# A minibinder on the strands and helix of a pARN4 protein

The binder covered a mixed surface on its target, a protein from the Sulfolobaceae plasmid pARN4: an exposed strand near the N-terminus, a short helical stretch on one side, and further strands and a loop on the other. Hydrophobic side chains lay among charged ones throughout.

Target sequence: MAEVSKLLIPGVTVSKMRSGKKEIYYVYLPLRFDKYLSHGKWSVTAITDQREILIGLRSLYKHGNYFILTLPISLKQIWEQYLGKEIDLILEKAA

Starting binder, 86 residues: MSEAEKIAEEVVEELAEKLKKLLKDVKIKVKPNFKPGVLELVFHIEGEEKDIPKSHRRYKKFLKKFLEENKEKLKDFEVYIVIIIN

In silico complex, binder last:
Amino acid sequence: MAEVSKLLIPGVTVSKMRSGKKEIYYVYLPLRFDKYLSHGKWSVTAITDQREILIGLRSLYKHGNYFILTLPISLKQIWEQYLGKEIDLILEKAA
Amino acid sequence: MSEAEKIAEEVVEELAEKLKKLLKDVKIKVKPNFKPGVLELVFHIEGEEKDIPKSHRRYKKFLKKFLEENKEKLKDFEVYIVIIIN
Repeated sequence: MAEVSKLLIPGVTVSKMRSGKKEIYYVYLPLRFDKYLSHGKWSVTAITDQREILIGLRSLYKHGNYFILTLPISLKQIWEQYLGKEIDLILEKAA
Repeated sequence: MSEAEKIAEEVVEELAEKLKKLLKDVKIKVKPNFKPGVLELVFHIEGEEKDIPKSHRRYKKFLKKFLEENKEKLKDFEVYIVIIIN
């Protein structure tokens, strides 16, 4: 099967969880994208209704049945604005 | 192929034609992929990195409106979107 290295995932929901004193922002990726995704490093750009956010390299891995992507805490103010709301992501597989 | 699938293919062909008119800075193709109860719209976008996010915002607005306008023709399917950047 031809390997797709770059895709746009629309409509992922920003979520937050607390792990001890740490806040973790994340999205789950829809199962329909599983065949295009793999564990490893991916370059991530978030697209909101207002701007593009260059997140940079993030590890992509399965959490339960879903691939999960954590969002950088340094941009907490942005993720708080979008809690429970959808953003879009561009993912490009890093070597 | 069912009658519902034939109707959906016509809707997707109309969508493809309209997207070509809407988007000048990127090349976009859309094809249907049918599964039981599901219509997966597979988009292929080719363009420069600076053009893809803004084109996405433009076709995203258009696509939402287009699917709502055609919801009766697509009523037999849950519609999902997959977007691949070439």

All structures and outcomes here were computed, so every statement about binding rests on a prediction and not a measurement.

The binder's third strand paired with the target's through backbone hydrogen bonds, I83 to target L8 and I85 to target K6. Its second helix lay over target I47, E52 and D88. Each mutant was made from, and compared with, the best design so far, called the template. Residues belong to the binder unless marked as the target's.

## The helices and their neighboring strands

The first mutant was E49->R + P53->V + R57->D + I83->Y. E49 and R57 had formed salt bridges with target K6 and E52, respectively; P53 had rested on target I47 and E52, and I83 on target L8 and P10. It scored below the template, with no reliable docking. Reversing two paired charges could have created repulsion, though no single mutation could be blamed.

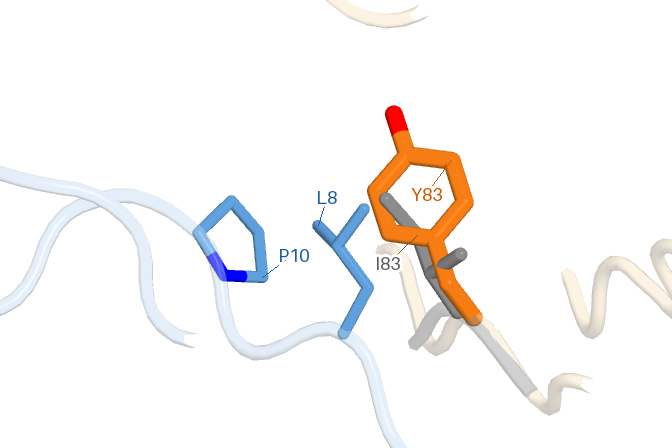
I83->Y beside target L8 and P10, with the old side chain gray, the new one orange and target residues blue. Here and below, any dashes link polar atoms that lie close in one sampled model; the description keeps to bonds found in a majority of the models.

E10->K reversed a charge in the first helix, at a position with no steady target contact. The mutant scored level with the template, which was retained. K10 also stayed clear of the target. R57 lost its hydrogen bonds to the target backbone, while R57 and K60 gained some packing, all without evident consequence.

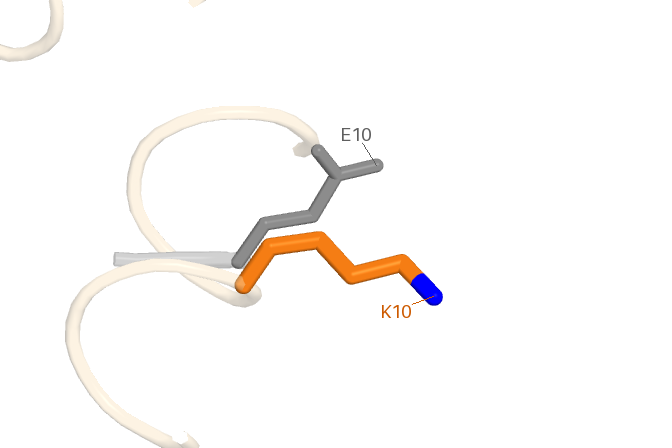
E10->K, with no target residue near enough to draw.

Next came K35->L + E40->Q + R57->I + I81->K. Binder K35 had sat near the target's own K35, with which E40 formed a salt bridge. R57 had bonded to target E52 and the backbone of target T48 and R51, and I81 to target R32 through a backbone hydrogen bond. The mutant underperformed badly in silico and had no dependable pose. Isoleucine cannot reproduce arginine's polar bonds, and a lysine near target R32 might have been repelled.

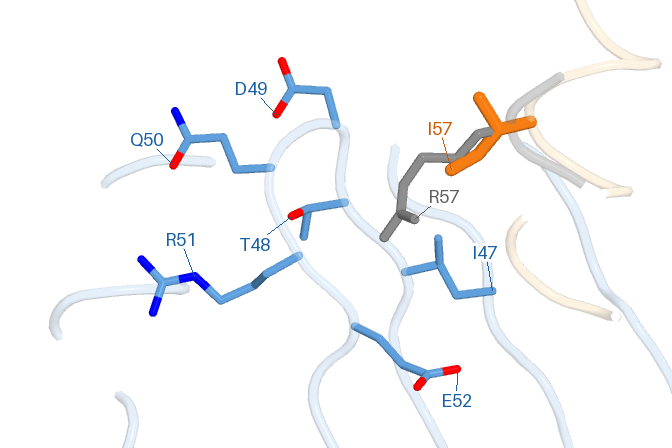
R57->I beside target residues I47 through E52.

## The pairing strand and its surroundings

Y80->G removed a ring that had leaned on target R32. This was expected to make a much stronger binder, and the mutant became the template. Glycine only grazed the arginine, but V82 now packed against it, while H56 and R57 gave up packing on target I47 and R51, respectively. Perhaps the tyrosine had kept the strand from settling, or glycine allowed a more suitable backbone shape.

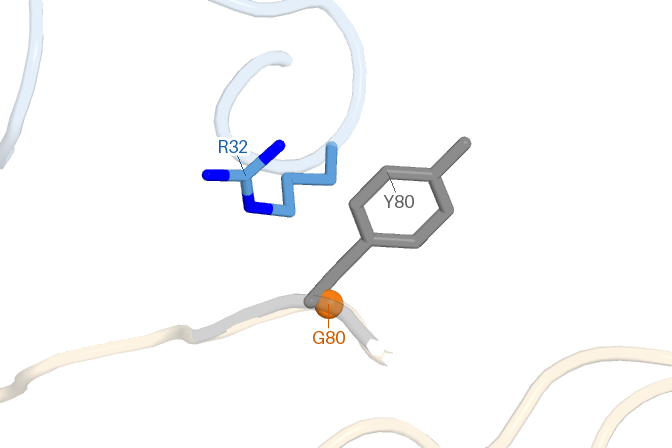
Y80->G beside target R32.

H56->A + V82->E + I83->E + I85->T changed one helix position and three on the strand. H56 had touched target L8 and hydrogen-bonded to target D88. V82 had contacted target R32 and Y36, I83 target L8 and P10, and I85 target K6, L7, L8 and I90. The mutant scored far below the template, and its placement was uncertain. Burying carboxylates in a hydrophobic seam is costly, which probably contributed.

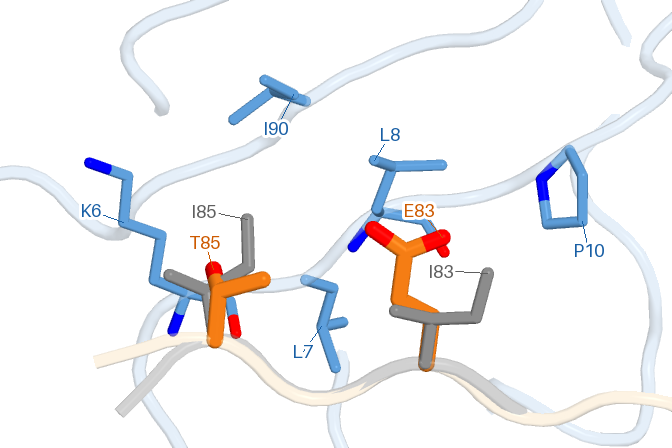
I85->T and I83->E laid onto the earlier design's pose, with target K6, L7, L8, P10 and I90.

On the second strand, E40->Y replaced a glutamate that by now merely brushed target R32. It was expected neither to help nor to hurt, and was not kept. The ring packed on that arginine, and the two K35 side chains moved apart, but neither change apparently counted for much.

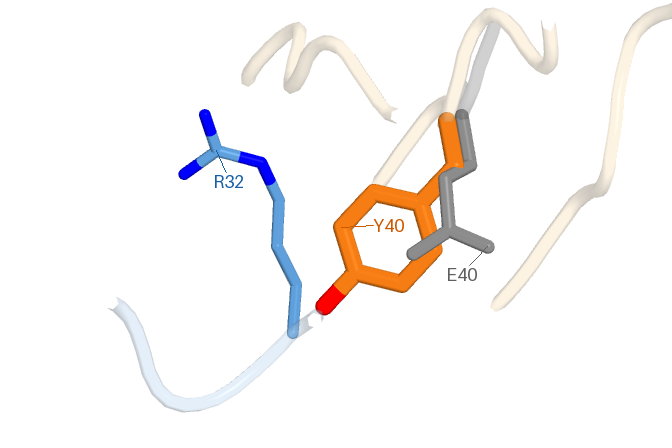
E40->Y beside target R32.

In Y59->F + I81->Y + I84->H + I85->T, Y59 had been just within reach of target L8, and I81 had made its backbone bond to target R32. I84 had covered target V4 and Y36, while I85 lay against the target strand and target I90. A much weaker binder was predicted, with no convincing pose. Making two adjacent isoleucines more polar was a plausible cause, although neither mutation was isolated.

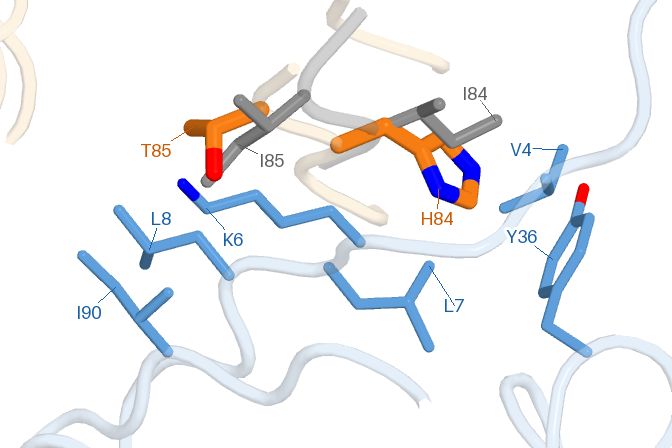
I85->T and I84->H laid onto the earlier design's pose, with target V4, K6, L7, L8, Y36 and I90.

I81->L was a conservative exchange at the residue hydrogen-bonded to target R32. The mutant scored about the same, so the template stood. Leucine kept the bond and reached target P10, while I85 slipped off target L8. A backbone bond would be expected to survive so similar a side chain.

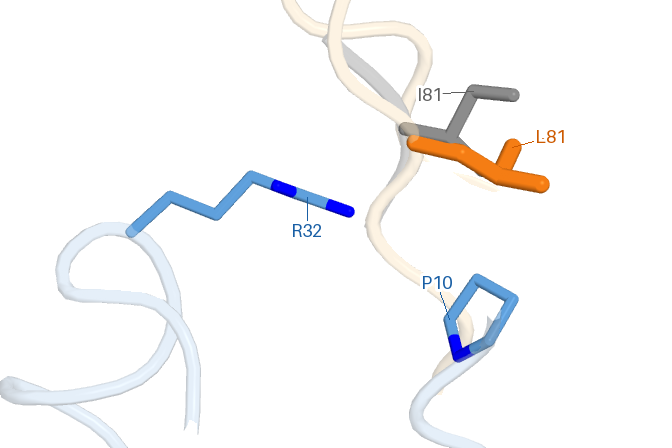
I81->L with target P10 and R32.

## The surface around target I90 and Y36

P53->I replaced the second-helix proline resting on target I47 and E52. It outperformed the template by a wide margin in silico and was carried forward alongside G80. Isoleucine kept both contacts and added target I90, although I85 lost touch with target L8. The larger side chain probably filled the space between the two target isoleucines better. Valine had been tried here earlier, but the accompanying mutations obscured its effect.

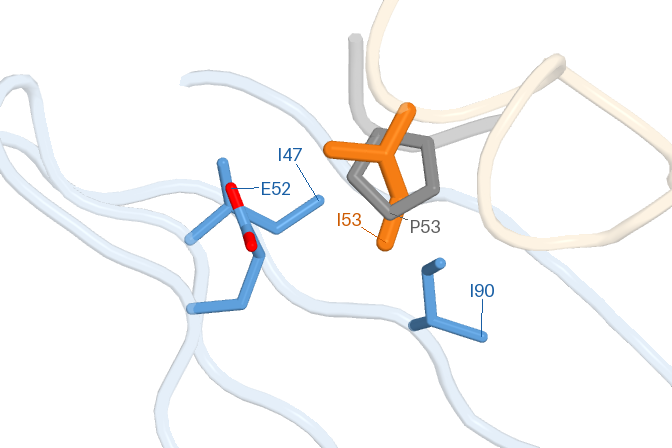
P53->I with target I47, E52 and I90.

I84->T altered the side chain spanning target V4 and Y36. This was expected to hurt greatly. Threonine still touched the valine but no longer packed on the tyrosine. Since both residues are branched and suit a strand, the likely cost was the lost hydrophobic reach.

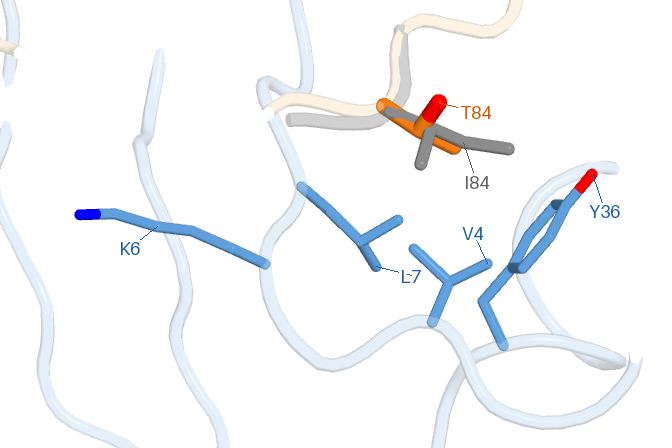
I84->T with target V4, K6, L7 and Y36.

Its neighbor was changed by I85->F, where isoleucine had packed against target K6, L7 and I90. The mutant scored far below the template. Phenylalanine preserved the backbone bond and the packing on target K6 and I90, but traded target L7 for L8. Hydrophobicity alone seemed insufficient, and a flat ring may have fitted poorly where a branched chain had nested.

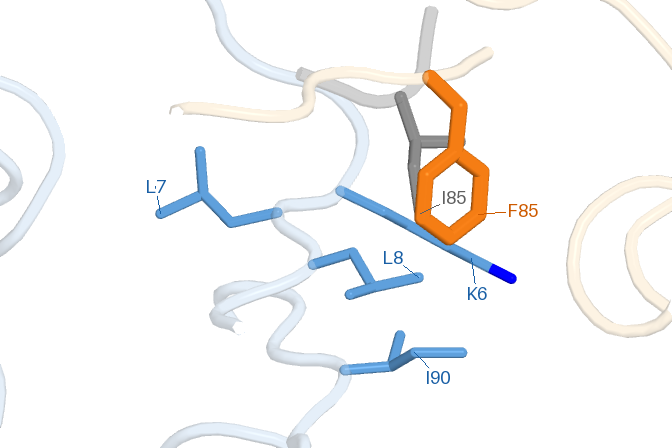
I85->F with target K6, L7, L8 and I90.

## The rim, the central seam and the outer helix faces

N33->E put a charge on the first strand, where asparagine had made glancing contact with target K35. Predicted binding was essentially unchanged, and the mutation was set aside. The glutamate did form a salt bridge with that lysine, but such pairs at an interface's edge often gain little over contact with water.

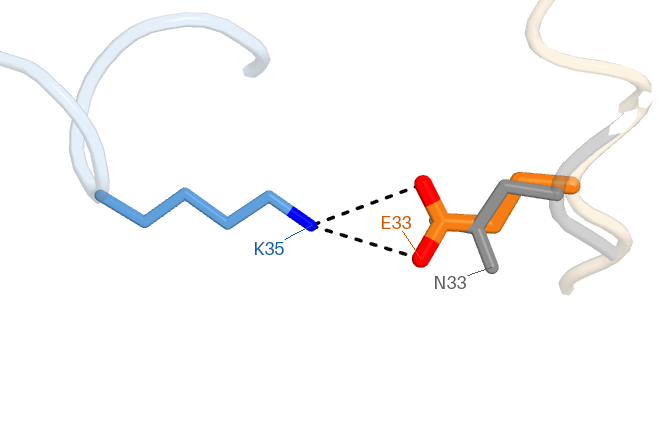
N33->E beside target K35.

L39->S + H56->A + I81->E + I83->E combined a position lacking steady contact, L39, with three at the interface. H56 had engaged target L8 and D88, I81 target R32, and I83 target L8 and P10. The mutant underperformed severely in silico, without a trustworthy pose. It shared A56 and E83 with an earlier low-scoring mutant, casting suspicion on both without separating them.

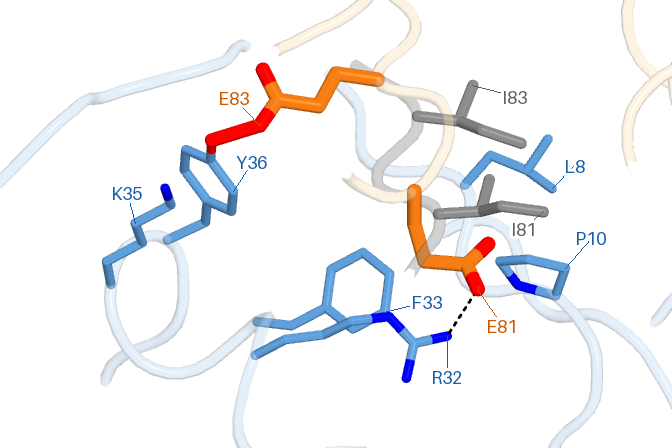
I83->E and I81->E with target L8, P10, R32, F33, K35 and Y36.

E10->K was then tried on this newer template, where E10 still made no lasting contact. The two scored alike, and the glutamate stayed. Lysine again found no partner, and R57 lost its bond to the backbone of target R51 at no apparent cost.

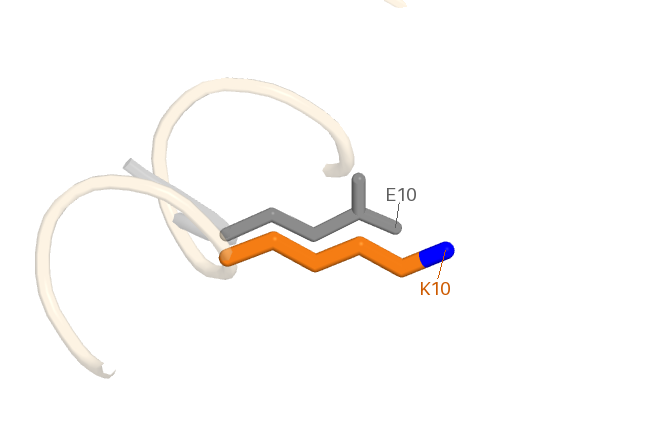
E10->K, with no target residue within drawing range.

S55->A changed a second-helix residue that did not steadily touch the target. Its expected effect was neutral, and it was dropped. Alanine was likewise out of contact, and the same R57 bond disappeared, suggesting that this bond was dispensable.

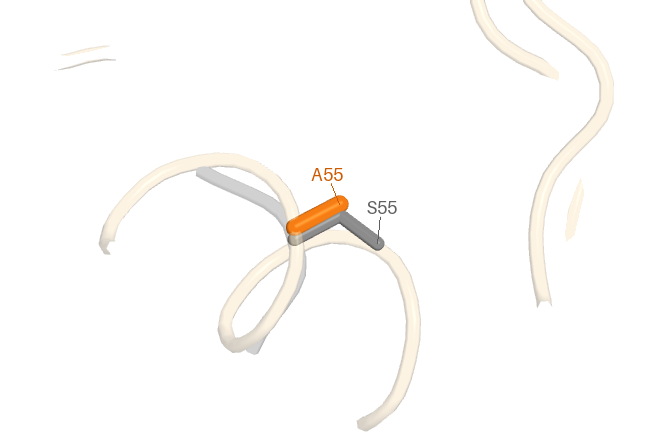
S55->A, with no target residue close enough to show.

In E49->M + K60->E + V82->T + I83->A, E49 and K60 had held salt bridges with target K6 and D88, respectively, and E49 had also touched target I90. V82 had packed on target R32, F33 and Y36, and I83 on target L8 and P10. The mutant was expected to be a far weaker binder and could not be placed with confidence. Lost charge pairing, an acid facing target D88 and thinner strand packing could each have contributed.

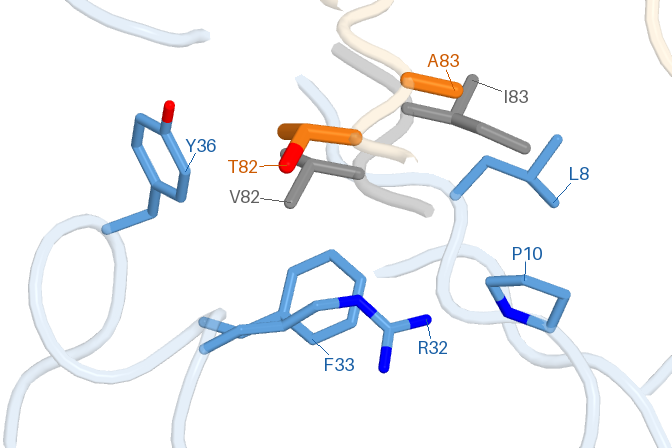
I83->A and V82->T with target L8, P10, R32, F33 and Y36.

E17->K reversed another first-helix charge with no regular target partner. It scored on a par with the template and was not adopted. The lysine made no steady contact either, which probably explained the indifference.

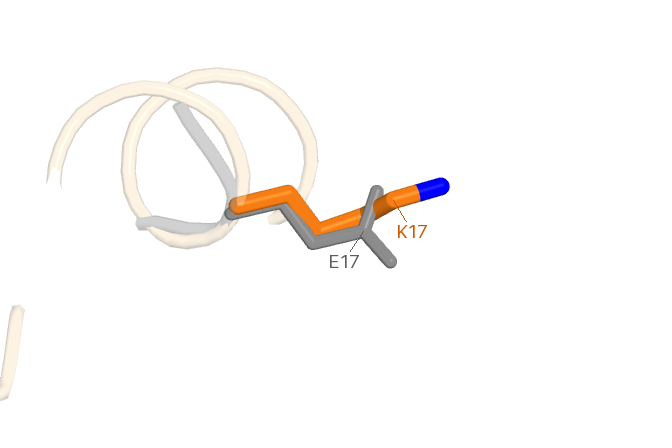
E17->K, with no target residue near enough to appear.

In A16->G + N33->E + L41->I + Y59->T, only N33 had been in even light contact, with target K35. The mutant scored above the template and replaced it. E33 and the unchanged E40 both formed salt bridges with that lysine, while the other three new residues made no steady target contact. Because N33->E alone had been neutral, the contacts did not fully explain the gain; the other mutations may have subtly adjusted the fold.

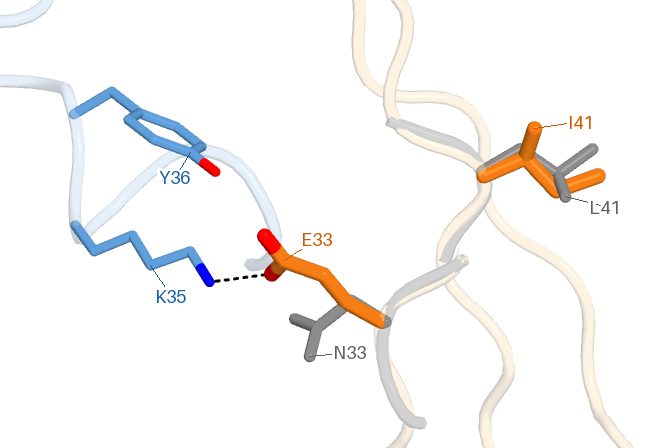
N33->E and L41->I with target K35 and Y36.

## The assembled interface

That mutant was the best overall, carrying A16->G + N33->E + L41->I + P53->I + Y59->T + Y80->G. It scored far above the starting design, with a confidently predicted interface.

Final binder: MSEAEKIAEEVVEELGEKLKKLLKDVKIKVKPEFKPGVLEIVFHIEGEEKDIIKSHRRTKKFLKKFLEENKEKLKDFEVGIVIIIN

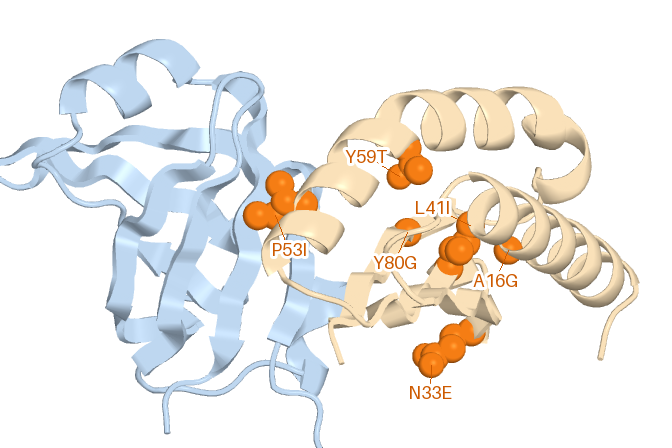
The whole final complex, with the target pale blue, the binder pale orange and side chains that differ from the start as orange spheres.

The predictions favored a hydrophobic strand paired with the backbone of target K6 and L8. Single mutations argued for isoleucine at 84, reaching target Y36, and at 85, against target L7 and I90. They also favored glycine over tyrosine at 80 and, in the helix, isoleucine at 53 spanning target I47 and I90. Position 81 accepted isoleucine or leucine.

Evidence from combined mutations alone supported keeping V82 and I83 hydrophobic, H56 and K60 facing target D88, E49 facing target K6, and R57 facing target E52. Acids at 33 and 40 suited target K35, though the one added at 33 did little by itself. The changes to avoid, by these predictions, were polar or charged side chains along the pairing strand, phenylalanine at 85, and, less certainly, charge reversals at the helix's salt bridges.